Sequence edits in a minibinder designed against a cAMP-binding domain

The target is the cAMP-binding domain of CRP or of a regulatory subunit of cAMP-dependent protein kinases.

Target sequence: MFDRINTYIIRHTNLTVEELAYFNSVLQYKTFPKKTILLHEGEVCNFEAFINKGCIRMYYIDENGFEVTLQFAIEDWWVSDIASFHDQKPSAMFIETLEECELLILSPQTKESLLARVPQLERMFRILVQRNLSSLQGRLFKTIATSAQDKYLDFIKRYPTIPQRVPQHYIASYLGISAEFLSKVRTKLSKK

Starting binder sequence: QEYSIEEIMEMVKKMRRRYERKKRRVERGGASRREREEVEDLEWRLRLIDALLKHYFKIEKYLQ

Predicted complex (target, then binder):
Amino acid sequence: MFDRINTYIIRHTNLTVEELAYFNSVLQYKTFPKKTILLHEGEVCNFEAFINKGCIRMYYIDENGFEVTLQFAIEDWWVSDIASFHDQKPSAMFIETLEECELLILSPQTKESLLARVPQLERMFRILVQRNLSSLQGRLFKTIATSAQDKYLDFIKRYPTIPQRVPQHYIASYLGISAEFLSKVRTKLSKK
Amino acid sequence: QEYSIEEIMEMVKKMRRRYERKKRRVERGGASRREREEVEDLEWRLRLIDALLKHYFKIEKYLQ
């Protein structure tokens, strides 16, 4: 149940055995079937979830009805709408399971109590948020300036297990290309 | 390659102007397949760019 998250925590912190046990004690363990909507547009996000098993997509639906895939998340990642979670205001996003998932969940209240008891975790979460921002700036640049082929090659290098776990049109949406063009790129690369 | 947010926003403005010019040309008719594909590519890029700016960077007023 906690093996993956404890390995993650030990990699990033120097928690004592007692602090780690406390951290495990405040996590809510939940399982969800495939295609479960964990967050609907208009709802306040009340979770930050560590993925013990499964794959999750965050997306929004624009004014023309297009789904725009903003993020994938897999094992050992955290998933949330961070702005909605911290501000406690309605989200513009959907968060949906793409597989059966096992999640370890913090609420805003639980996270606050956890950080008060185990202050070292503040640094870990801060570094995570800072890395996400840097990654997002890089992604924005690639969407502007990089070919579809190079975007896809970078994607499969960075996320080698995702391509066979999610529908190709979600990957195309994530990369800012059409599903038809992604299909052509994949076909071209497979002949090499 | 590292770019400031200001540099990125200037690149987006240039891309949007290019997209609008090319889209109008395609709408008049006679555009080649290559030209239509280029407009579609820009459209998909701008859709994602707009979403990232709006939802992660909260920059709606600069997406004109």

All structures and effects on binding described here are computational predictions, not measurements.

Trial 1. The binder receives W44Y and A51G, both in helix 2. W44 rests against target I177 and S178, and A51 against target Y60 and V68. Predicted binding is improved, and both edits enter the parent sequence. Y44 keeps the same partners, while the G51 backbone forms a hydrogen bond with target Y60. Binder L52 also reaches target R139, and binder H55 reaches target L70 and A92. Removing the methyl group may let the helix settle closer, although neither edit is tested alone.

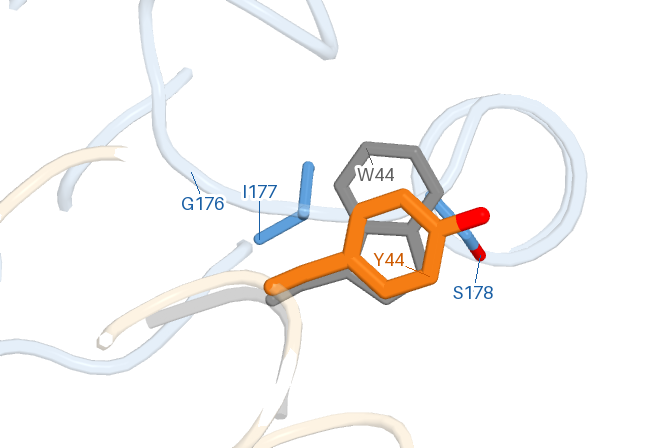
W44Y beside target G176, I177 and S178, with the old side chain in gray, the new one in orange and target residues in blue. Here and below, any dashes link polar atoms that lie close in one sampled model; the text counts only contacts that most of the models share.

Trial 2. The edits are V12A, D41E and R47E. In the parent sequence, V12 contacts target I144, D41 grazes target G176 and F181, and R47 lies across target F66 and V68. The variant is expected to be a weaker binder and is set aside. A12 and E41 make only marginal contact. E47 hydrogen bonds to target Y60 but leaves F66 and brings its negative charge near target D62. Repulsion and lost nonpolar contact plausibly outweigh the new hydrogen bonding.

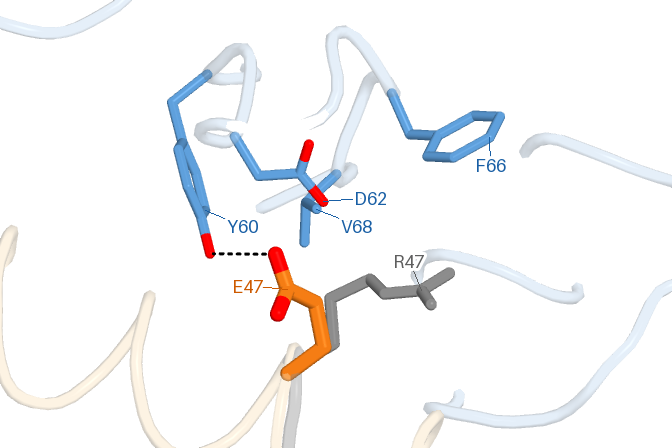
R47E with target Y60, D62, F66 and V68.

Trial 3. E37R changes a binder residue with no persistent target contact, and I49F changes one nestled among target L140, T143 and I144. Predicted affinity is much lower, so neither edit is kept. R37 places a positive charge near target K184. F49 retains L140 and I144 but loses T143, and binder I8 and M11 lose their respective contacts with target L140 and F141. The ring may crowd helix 1, with charge repulsion as a possible further cost.

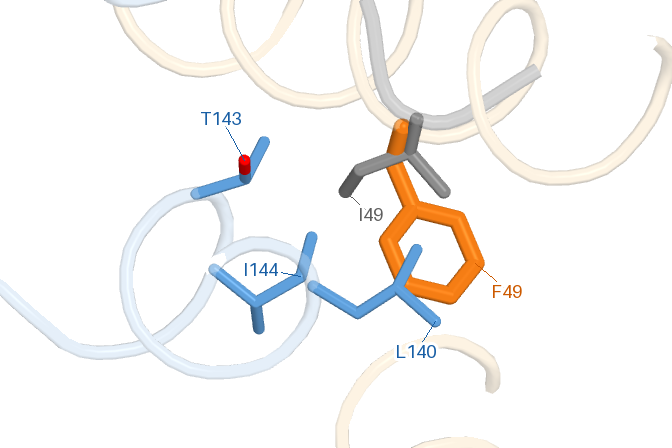
I49F with target L140, T143 and I144.

Trial 4. R47F and I49L alter the binder side chains that meet target F66 and V68 and target L140, T143 and I144, respectively. The pair is disfavored by the calculation and dropped. F47 touches F66 but not V68. L49 keeps the partners of isoleucine, yet binder Y56 and F57 lose contact with target Q71 and Q137, respectively. A ring may cover the site less well than the long arginine chain, or leucine may shift the helix slightly.

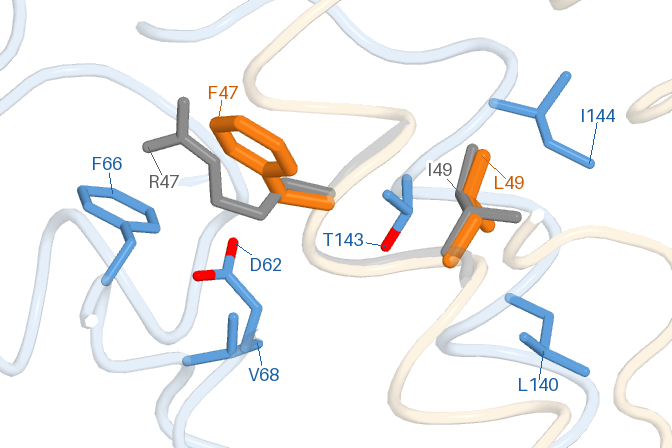
I49L and R47F with target D62, F66, V68, L140, T143 and I144.

Trial 5. The edits are Y44L, L48M and L52F. Binder Y44 lies against target I177 and S178, L48 against T143, L175 and G176, and L52 against R139 and L140. Predicted binding is reduced, and the parent sequence stands. L44 adds target G176 and F52 adds target L70, while M48 trades T143 and L175 for V68 and Y174. Binder H55 and Y56 lose some neighbors as well. The result suggests that the leucines at 48 and 52 may fit better than larger groups, though Y44L could also contribute.

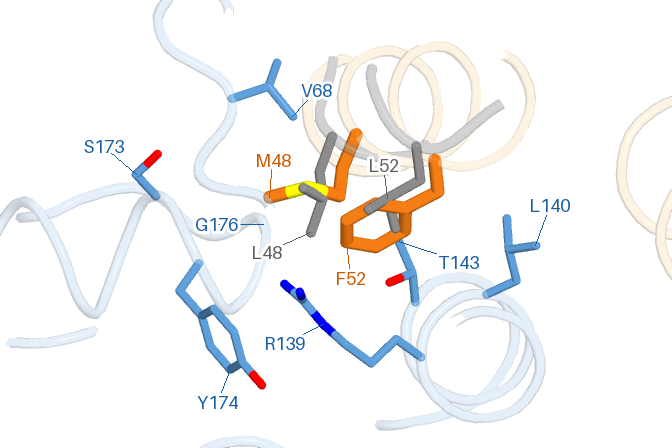
L48M and L52F with target V68, R139, L140, T143, Y174 and G176.

Trial 6. V12F and D50E enlarge a binder residue touching target I144 and another at the fringe of target Y60. The calculation disfavors the variant, which is not retained. F12 only brushes I144, E50 remains marginal, and binder H55 loses target M93. As with alanine, the replacement at 12 contacts I144 less than valine does, so fit may matter more here than hydrophobic bulk.

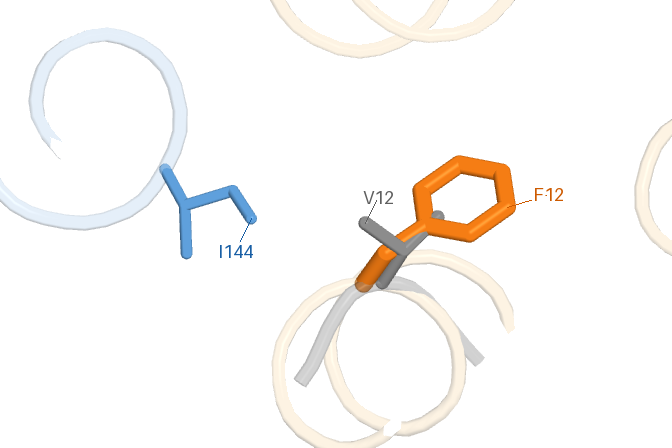
V12F beside target I144.

Trial 7. The binder receives Y19F, K58R and L63F. Y19 and L63 have no lasting target contact, and K58 just reaches target A83. Predicted affinity is higher, and all three edits are carried forward. R58 forms a salt bridge with target D81 and lies against A83, while F63 meets target V129, Q130 and L133. F19 stays off the interface. Binder H55 moves from target Y60, A92 and M93 to L136, and binder Y56 gains target L133 and Q137. The ion pair and the added aromatic contact probably secure the end of helix 2, but their shares are unresolved.

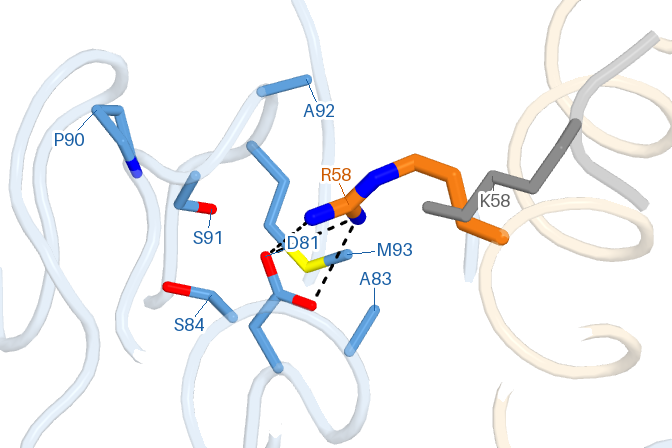
K58R with target D81, A83, A92 and M93, with the old binder superimposed on the new pose.

Trial 8. The edits are D41M, R47W and G51V. Binder D41 makes no stable contact, R47 covers target F66 and V68, and the G51 backbone bonds to target Y60. Predicted binding is reduced, and the edits are discarded. M41 remains free, and W47 keeps the arginine's partners while adding a hydrogen bond to target D62. V51 touches Y60 and V68 but loses the backbone bond, and binder R45 and L48 lose target T146 and L175, respectively. In line with trial 1, a side chain at 51 may hold the helix away from the target.

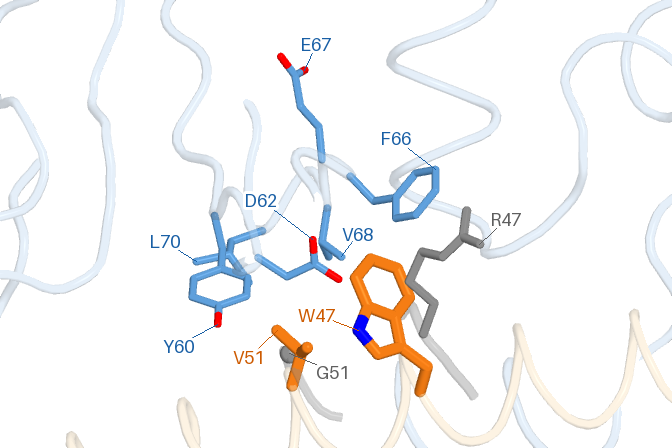
R47W and G51V with target Y60, D62, F66 and V68.

Trial 9. R45T, R47M and L48I are introduced together. Binder R45 hydrogen bonds to the backbone of target T143, I144 and T146, despite the nearby positive charge of target K151. R47 contacts target F66 and V68, and L48 contacts T143, L175 and G176. This design is expected to be a weaker binder and is not adopted. T45 bonds to the backbone of target G176 instead, M47 keeps only F66, and I48 shifts to V68, S173 and G176. Threonine is probably too short to replace arginine at the end of the target helix, although the other edits also shed contacts.

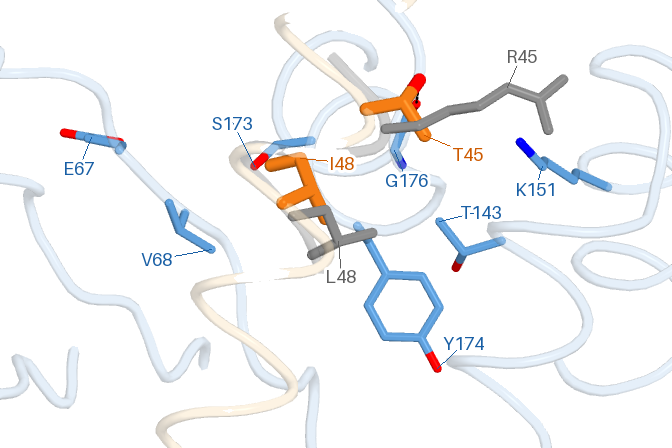
L48I and R45T with target V68, T143, K151, S173 and G176.

Trial 10. The edits are M15V, K54M and Y62A. Binder M15 touches target I144, K54 skims target A92, and Y62 rests against target I82 and H86. The combination is favored by the calculation and becomes the parent sequence. V15 largely withdraws from I144, but M54 settles against target Y60, A92 and M93. A62 contacts target A83, and its backbone hydrogen bonds to H86. Binder H55, R58 and I59 gain target M93, A92 and I82, respectively. Methionine likely suits its nonpolar surroundings better than lysine, and removing the ring at 62 may allow a closer approach.

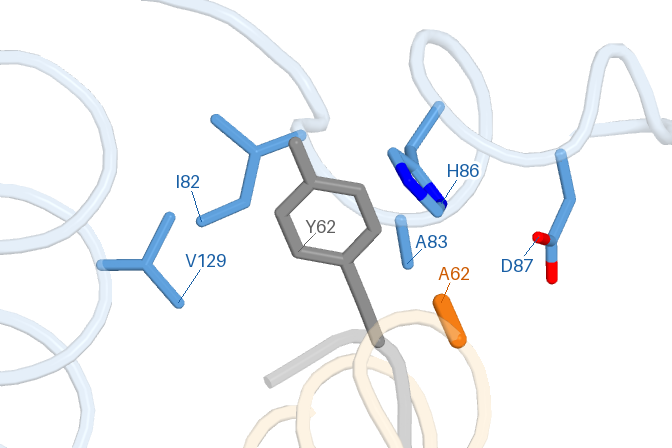
Y62A with target I82, A83, H86 and D87.

Trial 11. The binder receives V12G, Y56V and R58I. V12 contacts target I144, Y56 spans target L133, L136 and Q137, and R58 pairs with target D81 while touching A83 and A92. Predicted affinity is lower, so the parent sequence is retained. G12 and I58 hardly reach the target, and V56 keeps only L136. The salt bridge disappears, as do the bonds from binder R45 to target T143 and T146. Each shorter residue gives up contact, so the cost may be shared.

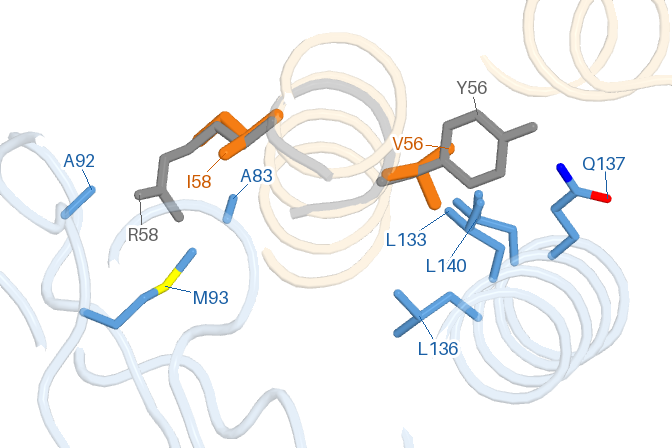
R58I and Y56V with target A83, A92, L133, L136 and Q137.

Trial 12. The edits are R47N, D50E and I59E. Binder R47 lies over target F66 and V68, D50 grazes target Y60, and I59 sits between target I82 and L133. The variant is strongly disfavored by the calculation and is set aside. N47 makes only glancing contacts, and E50 has no consistent partner. E59 hydrogen bonds to target N132 but leaves I82 and L133, while binder Y3 and I8 lose contact with target Q137. A carboxylate is probably costly at this hydrophobic site, and asparagine seems too short to cover F66.

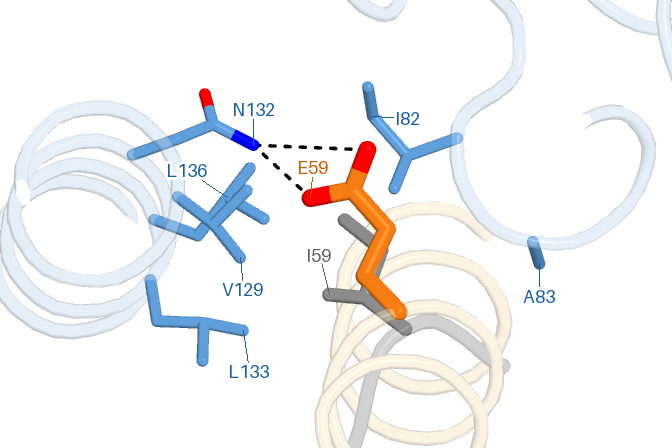
I59E with target I82, N132, L133 and L136.

Trial 13. I5T, R45W and A62M are combined. Binder I5 lightly touches target Q137 and L140, R45 bonds to the backbone of target T143, I144 and T146, and A62 meets target A83 and H86. Predicted binding is greatly reduced, and none of the edits is kept. T5 remains peripheral. W45 bonds to T143 and, through its backbone, to target G176, but loses the bonds to I144 and T146. M62 touches target I82, A83 and H86 without the backbone hydrogen bond. An indole offers fewer donors than arginine, and bulk at 62 may again hinder approach.

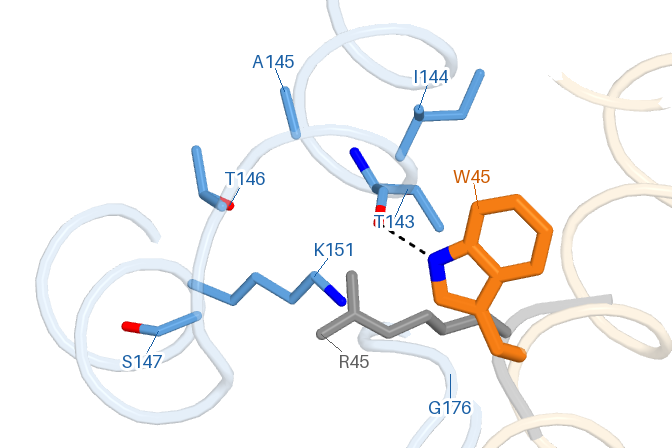
R45W with target T143, I144, T146, K151 and G176.

Trial 14. R33D changes a binder arginine near target K184, and R58Y changes the one that pairs with target D81 and touches A83 and A92. Predicted binding is essentially unchanged, and the parent sequence stays in place. D33 removes the like-charge pairing but finds no partner. Y58 hydrogen bonds to D81 and contacts A83 and M93, while binder M54 loses target A92. Unlike isoleucine, tyrosine reaches D81 and may stand in for arginine, although opposing effects of the two edits cannot be excluded.

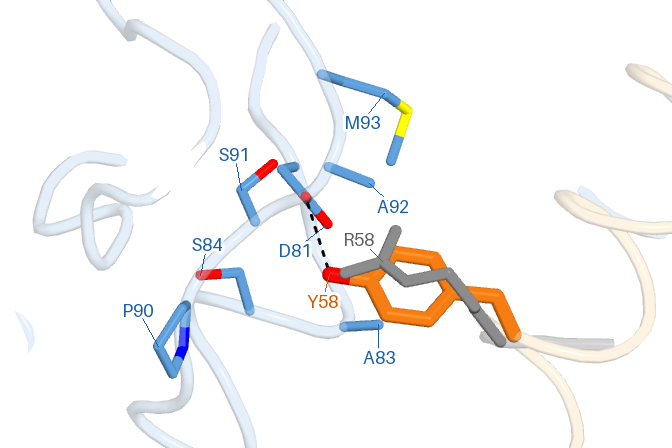
R58Y with target D81, A83, A92 and M93.

Trial 15. The edits are R45K and F63P. Binder R45 bonds to the backbone of target T143, I144 and T146, and F63 now lies against target I82, H86 and V129. The variant is expected to be a much weaker binder and is dropped. K45 touches T143 and forms a backbone bond with target G176, but it loses the arginine's hydrogen bonds while staying near target K151. P63 loses regular contact and may distort the end of the helix. Either edit could account for the decline, and positive charge alone does not appear to reproduce the contacts of R45.

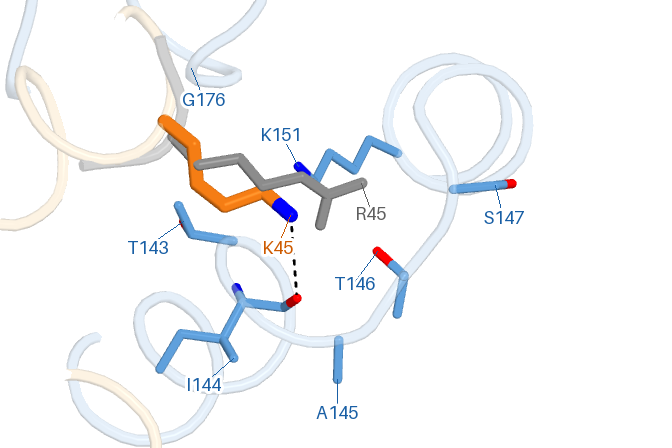
R45K with target T143, I144, T146, K151 and G176.

The best design overall is that of trial 10, which carries M15V, Y19F, W44Y, A51G, K54M, K58R, Y62A and L63F. It is expected to be a much stronger binder than the starting design, and its interface is predicted with confidence.

Final binder sequence: QEYSIEEIMEMVKKVRRRFERKKRRVERGGASRREREEVEDLEYRLRLIDGLLMHYFRIEKAFQ

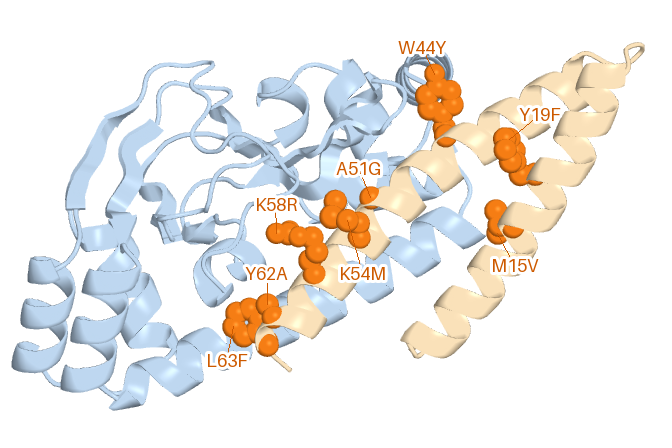
The final complex, with the target in pale blue, the binder in pale orange and side chains that differ from the start as orange spheres.

Because every trial combines edits, preferences at individual positions are inferences. The predictions favor a binder whose helix 2 carries most of the interface, with well-fitted hydrophobic residues along the target helix from V129 to I144. Binder L48, I49, L52, L53, Y56 and I59 provide this surface, supported by Y3, I8, M11 and V12. Toward the end of the helix, the predictions favor methionine at 54 beside target Y60, A92 and M93, and phenylalanine at 63 beside target I82, H86 and V129. At the other end, Y44 covers target I177 and S178.

Among polar residues, the predictions favor arginine at binder 45 for the backbone of target T143, I144 and T146, and arginine at 47 across target F66 and V68. Position 58 appears to need a long hydrogen bond donor that reaches target D81, with arginine retained and tyrosine apparently tolerated. Small residues are preferred at 51 and 62, where the binder backbone can approach target Y60 and H86. The calculations argue against added bulk at 49, 51 and 62, a shorter residue at 56, proline at 63, a negative charge near target D62 or between I82 and L133, and extra positive charge near target K184.